User: How does this nanobody sit on its target, the divalent-cation tolerance protein CutA from Shewanella?

Target: MQNKLLLVITTLPSKESATELAKELIEKKLAACIQISAPVCSIYLWQDKVCEEQEYQLQIKCTQACYSVLEQTISQRHPYQVPEIIAIAINDGLPEYINWVNEVTST

Starting binder: QVQLVESGGGLVQAGGSLRLSCGASGTLSSINELGWYRQASGKQRELVASINKNGYIIYADSVKGRFTISRDNAKNTVYLQMNSLKPEDTAVYYCKAMYAEFKRTEDYWGQGTQVTVSS

Predicted structure:
Amino acid sequence: MQNKLLLVITTLPSKESATELAKELIEKKLAACIQISAPVCSIYLWQDKVCEEQEYQLQIKCTQACYSVLEQTISQRHPYQVPEIIAIAINDGLPEYINWVNEVTST
Amino acid sequence: QVQLVESGGGLVQAGGSLRLSCGASGTLSSINELGWYRQASGKQRELVASINKNGYIIYADSVKGRFTISRDNAKNTVYLQMNSLKPEDTAVYYCKAMYAEFKRTEDYWGQGTQVTVSS
């Protein structure tokens, strides 16, 4: 029975830190594939001020089985105090791709 | 204002050891990462080792097994024990502190301390 796939999103302050985290998650088989975005502009309210920061988004394809360890690994390494780490369930996909994701990640 | 003070640099023969230390001072509430970078003459500054508030450590491949980073969380002080030094380790070593808020970080750098390894 194949695991449910997740898209996990987190953001980092530099491409270098995003790349380093992405490589580690792949090497540890916690994720199958990760896209690193072009720079994005994050707009948010913090301490009653509207803030604007440049960030890089990681789009992480993984399984539900890996999520707990994935989240812990990101949280341990992330430069922010409270990093954005959110998961979206993937309802459908190309079967061969889904099979590959399950094959290359830990259970 | 955050100030970083490095100490422990100097001249040493190949195969020798040195211990660098760096203390951070200032009014910021926390330091999220402390580390060492180095810049050899004519080269770009490169990461040597870093340690974050959770104890996660990164080493450059060129120093793994020879250098050890450690942190005294109470004093916001980082140490770099450098063993089995090689001439290619000759560089100015910079302490770096990274402070974080919600979605931003700020980096502070020390003045640097010279490490020279003679052959």

Model: It uses all three CDR loops. With each chain numbered sequentially, binder Lys103 in CDR3 forms salt bridges with target Glu55 and Glu84, while binder Phe102 lies against target Tyr44 and Trp46. CDR2 meets helical target residues Glu24, Gln76 and Arg77, and Asn32 in CDR1 hydrogen-bonds to the backbone of target Pro79. All complexes here are models, so structures and binding outcomes alike are predicted rather than measured.

User: With that design as the reference, what does Ile58Arg do?

Model: This swap is predicted to strengthen binding. Binder Ile58, in CDR2, has no stable contact with the target, whereas arginine forms a salt bridge with Glu20 on a target helix. Its length and positive charge probably put an idle position to use. This variant becomes the reference.

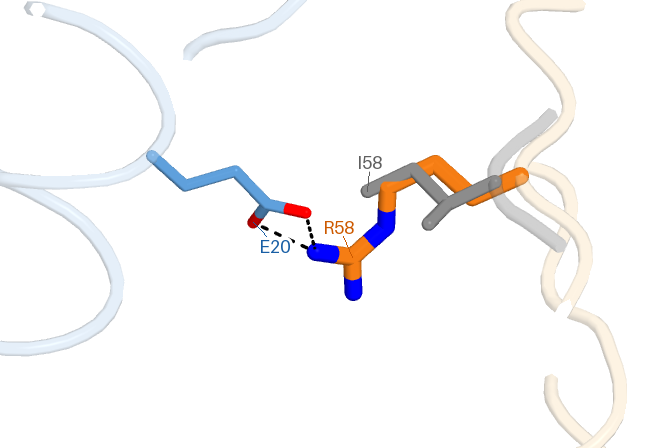
Ile58Arg near target Glu20, with the old side chain in gray, the new one in orange and the target's residues in blue. These views use one predicted model apiece and draw its polar contacts as dashes; some don't hold up in repeat predictions, and the text doesn't count them.

User: What about Leu28Ile in CDR1?

Model: It is predicted to be neutral. Neither side chain makes lasting contact with the target, so exchanging these similar hydrophobic residues plausibly matters little. The reference keeps Leu28.

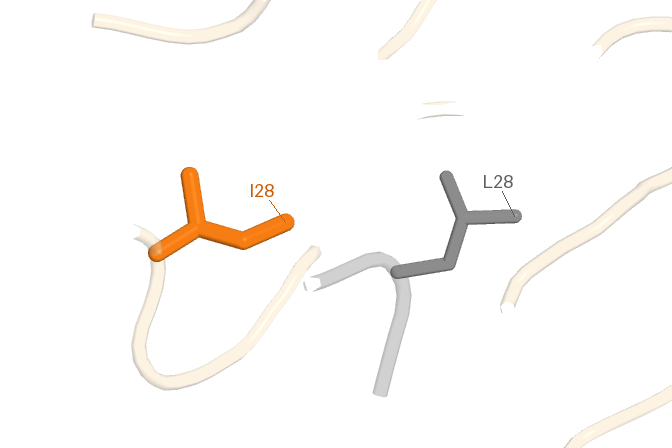
Leu28Ile, with the old binder laid onto the new pose and no target residue close enough to draw.

User: How does Arg104Pro fare in CDR3?

Model: It underperforms in silico. Arginine rests against target Glu53; proline instead touches target Tyr80 and hydrogen-bonds through its backbone to target Tyr44. The binder gains contacts around target Arg77 to Pro79, but its Asn32 loses the bond to Pro79 and its Phe102 leaves target Tyr44 and Trp46. Proline's rigid ring may reshape the loop. Arg104 stays.

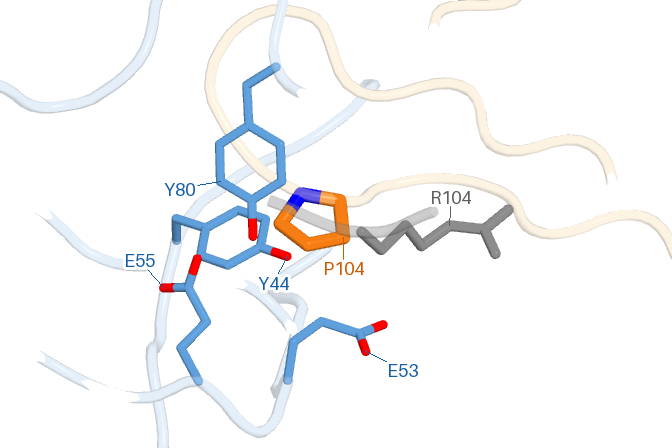
Arg104Pro with target Tyr44, Glu53, Glu55 and Tyr80.

User: And Arg104Glu?

Model: The predicted effect is negative. The swap puts a negative charge close to target Glu53, where repulsion is likely. Binder Lys103 also loses its backbone hydrogen bond to target Tyr80, and a new bond from binder Glu101 to target Gln47 apparently does not compensate. The reference is unchanged.

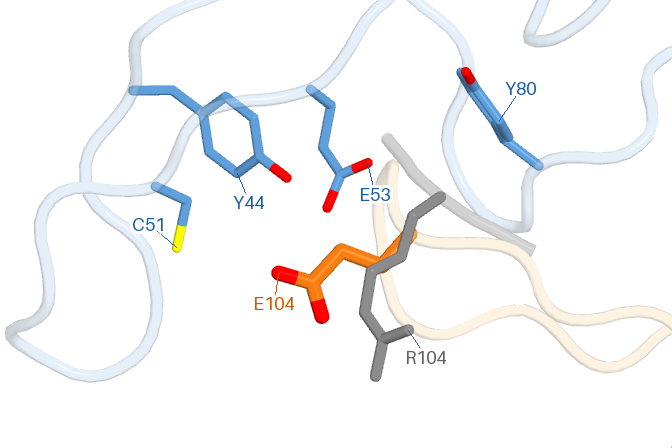
Arg104Glu with target Tyr44, Cys51, Glu53 and Tyr80.

User: What happens with Phe102Val?

Model: The calculation strongly disfavors it. Phenylalanine lies against the rings of target Tyr44 and Trp46, and the short, branched valine may be unable to reach them. That is only an inference, because this variant cannot be placed reliably on the target. Phe102 stays.

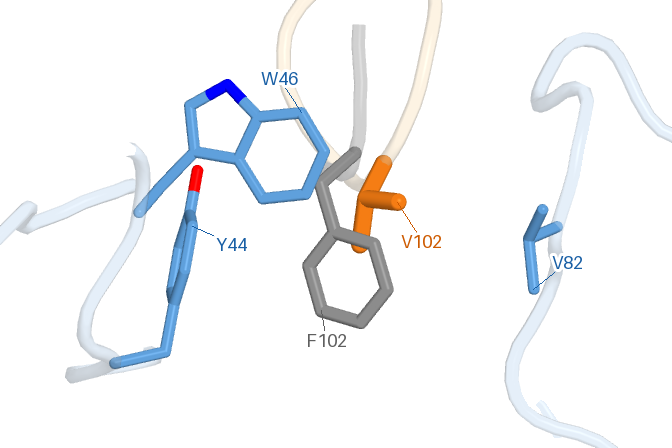
Phe102Val with target Tyr44, Trp46 and Val82.

User: What does Arg104Tyr do?

Model: It is predicted to weaken binding greatly. Tyrosine makes a backbone hydrogen bond to target Tyr44 but gives up arginine's contact with target Glu53. A bulky, neutral ring seems a poor partner for that acidic residue, though the contacts do not fully explain so large a drop. The swap is dropped.

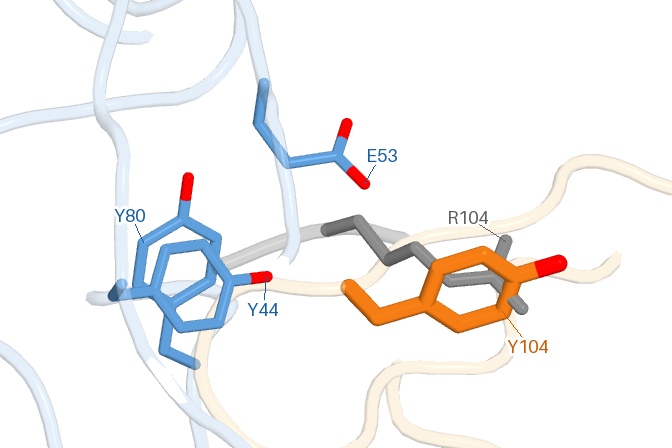
Arg104Tyr with target Tyr44, Glu53 and Tyr80.

User: How about Lys103Ser?

Model: This variant underperforms badly in silico. Besides its salt bridges to target Glu55 and Glu84, the lysine hydrogen-bonds to target Thr11, nestles against target Tyr44 and Tyr80, and bonds to Tyr80 through its backbone. With serine, no dependable bound arrangement emerges. It presumably lacks both the reach to lie along the rings and the charge to pair with the acids. The reference retains Lys103.

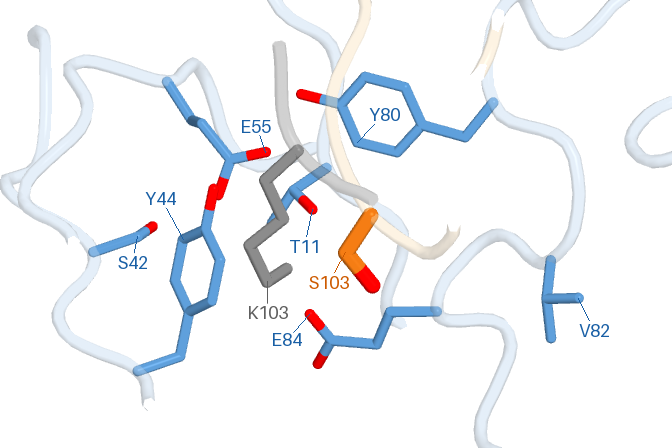
Lys103Ser with target Thr11, Ser42, Tyr44, Glu55, Tyr80, Val82 and Glu84.

User: What is the prediction for Phe102Leu?

Model: The predicted effect is neutral. Leucine keeps the packing against target Tyr44 and Trp46, although binder Tyr56 loses its hydrogen bond to target Glu24. Set beside valine, this suggests that a hydrophobic side chain with enough reach can stand in for the ring. With no gain, the reference keeps Phe102.

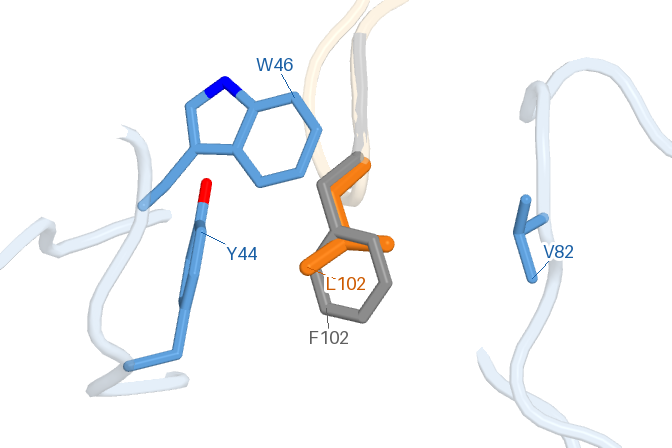
Phe102Leu with target Tyr44, Trp46 and Val82.

User: Back in CDR2, what about Arg58Tyr?

Model: It is predicted to be deleterious. The salt bridge to target Glu20 disappears, tyrosine finds no lasting partner, and binder Tyr56 loses its hydrogen bond to target Glu24. Since neither isoleucine nor tyrosine engages the target from here, charge probably matters more than bulk. Arg58 stays.

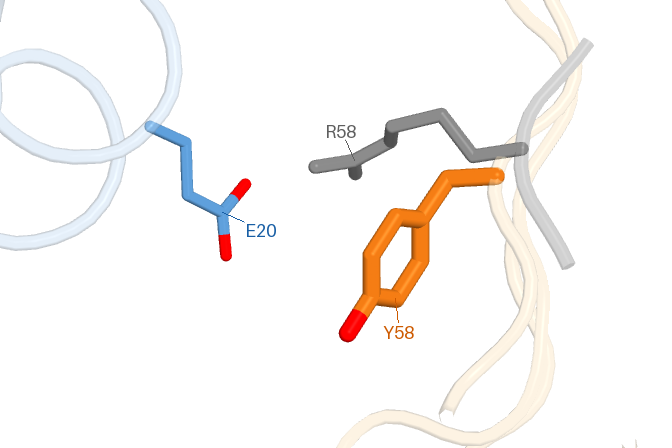
Arg58Tyr with target Glu20.

User: And Asn52Asp, in the same loop?

Model: The calculation disfavors it. Asparagine hydrogen-bonds to the backbone of target Gln76, whereas aspartate only grazes that residue, and the bond between binder Tyr56 and target Glu24 is lost too. The shapes are similar, but aspartate lacks the amide group that can donate a hydrogen bond to a backbone carbonyl, which may explain the result. Asn52 is kept.

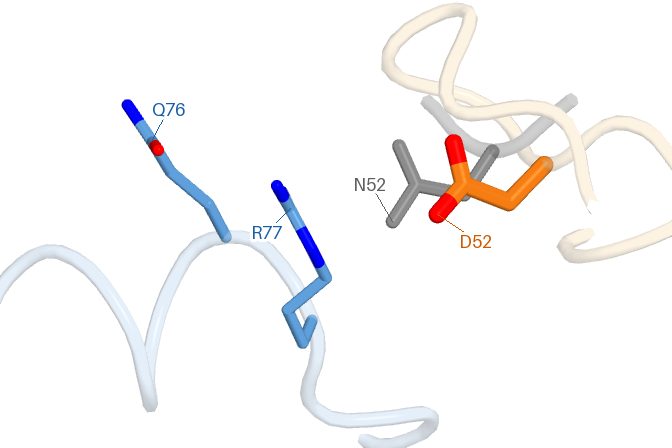
Asn52Asp with target Gln76 and Arg77.

User: How does Arg104Leu compare with the reference?

Model: Its predicted effect is strongly negative. Where arginine rests on target Glu53, leucine only brushes target Tyr44, Trp46 and Glu53. Binder Phe102 gains backbone hydrogen bonds with target Gln81 and Val82, but binder Lys103 loses its salt bridge to target Glu84, its packing against Glu55 and its backbone bond to Tyr80. The loop seems to shift at the lysine's expense, and the swap is set aside.

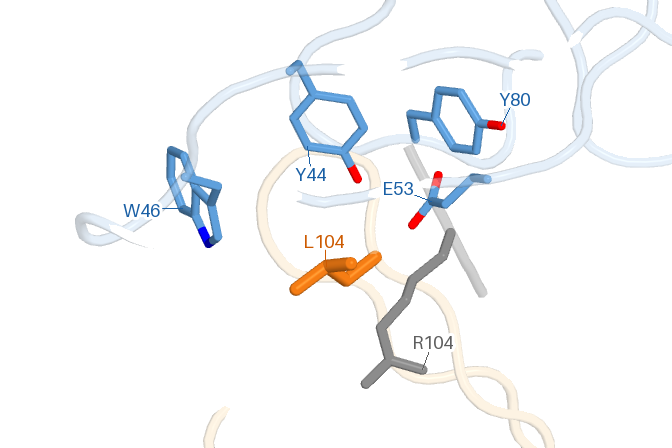
Arg104Leu with target Tyr44, Trp46, Glu53 and Tyr80.

User: What about Arg104Lys?

Model: It performs about as well as the reference in silico. Lysine preserves the packing against target Glu53 and forms a salt bridge with it. As the only replacement so far to retain the positive charge, and the only one to match arginine, it suggests that this position suits a long, basic side chain. The reference still carries Arg104.

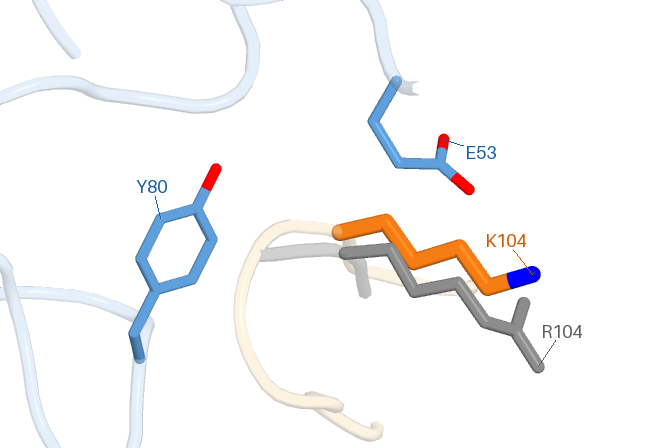
Arg104Lys with target Glu53 and Tyr80.

User: One residue along CDR3, what does Thr105His do?

Model: It is predicted to be highly deleterious. Threonine sits against target Tyr80, while histidine contacts target Pro13 instead, and binder Glu101 gains packing against target Trp46. The larger ring may fit poorly here, but these contact changes do not account for the size of the penalty. Thr105 stays.

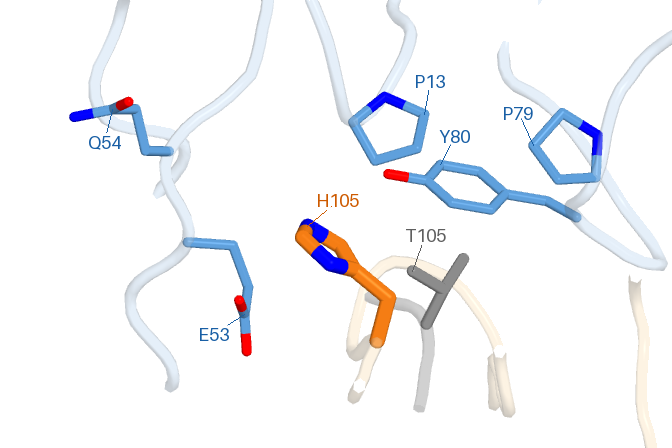
Thr105His with target Pro13, Glu53, Gln54, Pro79 and Tyr80.

User: How does Tyr56Lys fare in CDR2?

Model: It is heavily disfavored by the calculation. Tyrosine hydrogen-bonds to target Glu24 and lies against target Arg77. Lysine could in principle pair with the glutamate, but it removes the ring and may bring a positive charge close to the arginine. The variant's placement is too uncertain to confirm this. The reference keeps Tyr56.

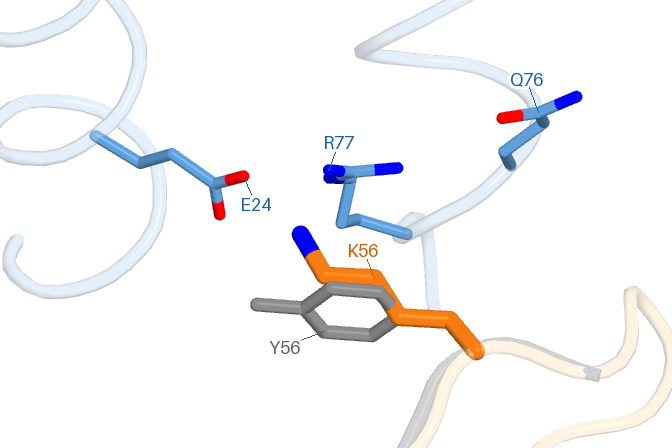
Tyr56Lys, with the variant laid onto the earlier design's pose, beside target Glu24, Gln76 and Arg77.

User: What happens with Phe102Asp?

Model: This swap is predicted to weaken binding. Aspartate still touches target Tyr44 and Trp46 and adds a hydrogen bond to Tyr44. Elsewhere, binder Arg58 gains a salt bridge to target Glu24, binder Lys103 picks up target Glu53 but loses its bridge to Glu84, and binder Thr105 leaves target Tyr80. An acid beside Lys103 may disturb its charge pairing, while the new hydrogen bond could explain why aspartate costs less than valine. Phe102 remains.

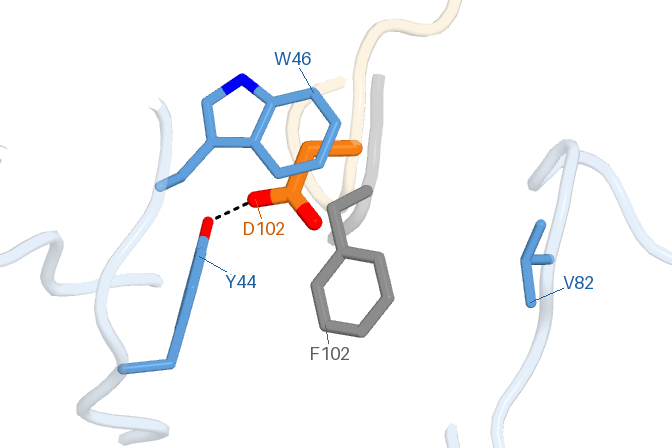
Phe102Asp with target Tyr44, Trp46 and Val82.

User: What about Lys53Phe in CDR2?

Model: It outperforms the reference in silico by a wide margin. Lysine contacts target Gln81, while phenylalanine lies against both Tyr80 and Gln81, probably giving this target loop a broader nonpolar partner. Binder Glu101 also gains hydrogen bonds to target Trp46 and Gln47, binder Arg58 moves its salt bridge from target Glu20 to Glu24, and binder Thr105 leaves target Tyr80. Some of the benefit may come from this wider resettling. The variant, which also carries Arg58, becomes the reference.

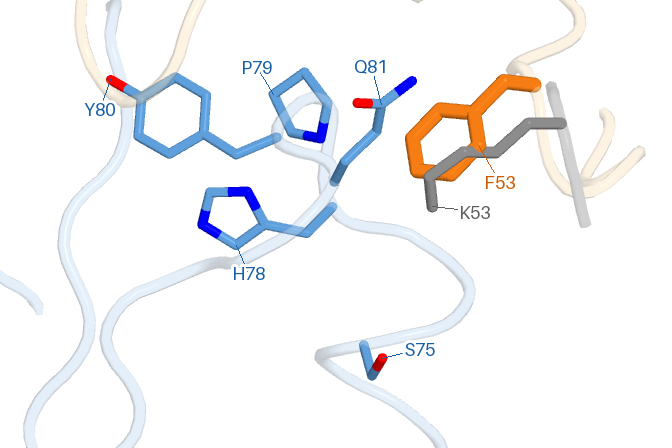
Lys53Phe with target Ser75, His78, Pro79, Tyr80 and Gln81.

User: And Phe53Arg?

Model: The predicted effect is negative. Arginine keeps the contact with target Gln81 but not Tyr80, much like the original lysine. Binder Asn54 and Tyr56 also lose their packing against target Gln76 and Glu24, respectively. This supports the idea that the ring's contact with Tyr80 is useful, and Phe53 stays.

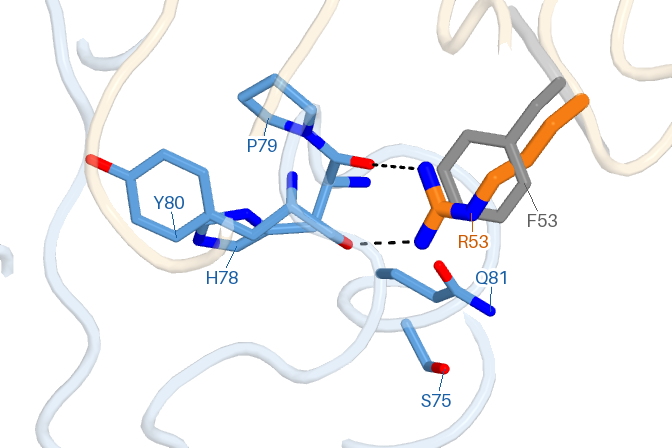
Phe53Arg with target Ser75, His78, Pro79, Tyr80 and Gln81.

User: Which design comes out best overall?

Model: The variant with Lys53Phe+Ile58Arg, which the calculation strongly favors over the starting design. Confidence in its modeled interface is moderate.

Final binder: QVQLVESGGGLVQAGGSLRLSCGASGTLSSINELGWYRQASGKQRELVASINFNGYIRYADSVKGRFTISRDNAKNTVYLQMNSLKPEDTAVYYCKAMYAEFKRTEDYWGQGTQVTVSS

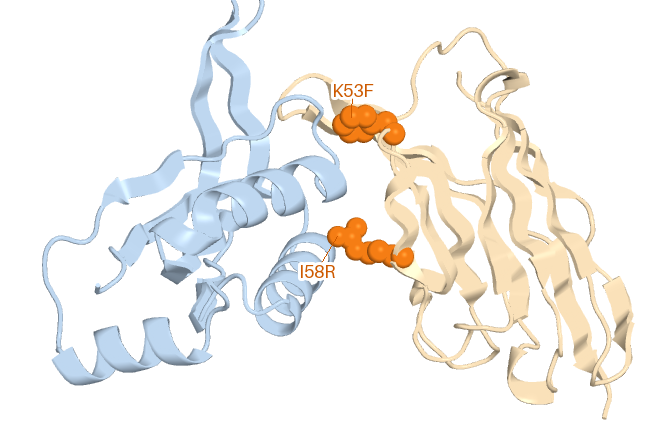
The whole final complex, with the target in pale blue, the binder in pale orange and the side chains changed by Lys53Phe+Ile58Arg as orange spheres.

User: What does this target want from a binder?

Model: The predictions favor long, positive side chains facing its glutamates and nonpolar surfaces against its aromatic rings. In CDR3, that means Lys103 reaching target Glu55 and Glu84, arginine or lysine at binder position 104 beside target Glu53, and phenylalanine or leucine at binder position 102 against target Tyr44 and Trp46.

In CDR2, they favor Phe53 against target Tyr80 and Gln81, Tyr56 spanning target Glu24 and Arg77, Arg58 within reach of target Glu20 or Glu24, and the amide of Asn52 bonding to the target backbone around Gln76.

The largest predicted penalties in the binder come from serine at 103, valine at 102, leucine or tyrosine at 104, histidine at 105 and lysine at 56. The calculation also disfavors acids at 52, 102 and 104, proline at 104, basic residues at 53 and the uncharged residues tried at 58. Several of these variants gain contacts and still underperform, so the predictions favor adding contacts while keeping the Lys103 salt bridges and the neighboring packing intact.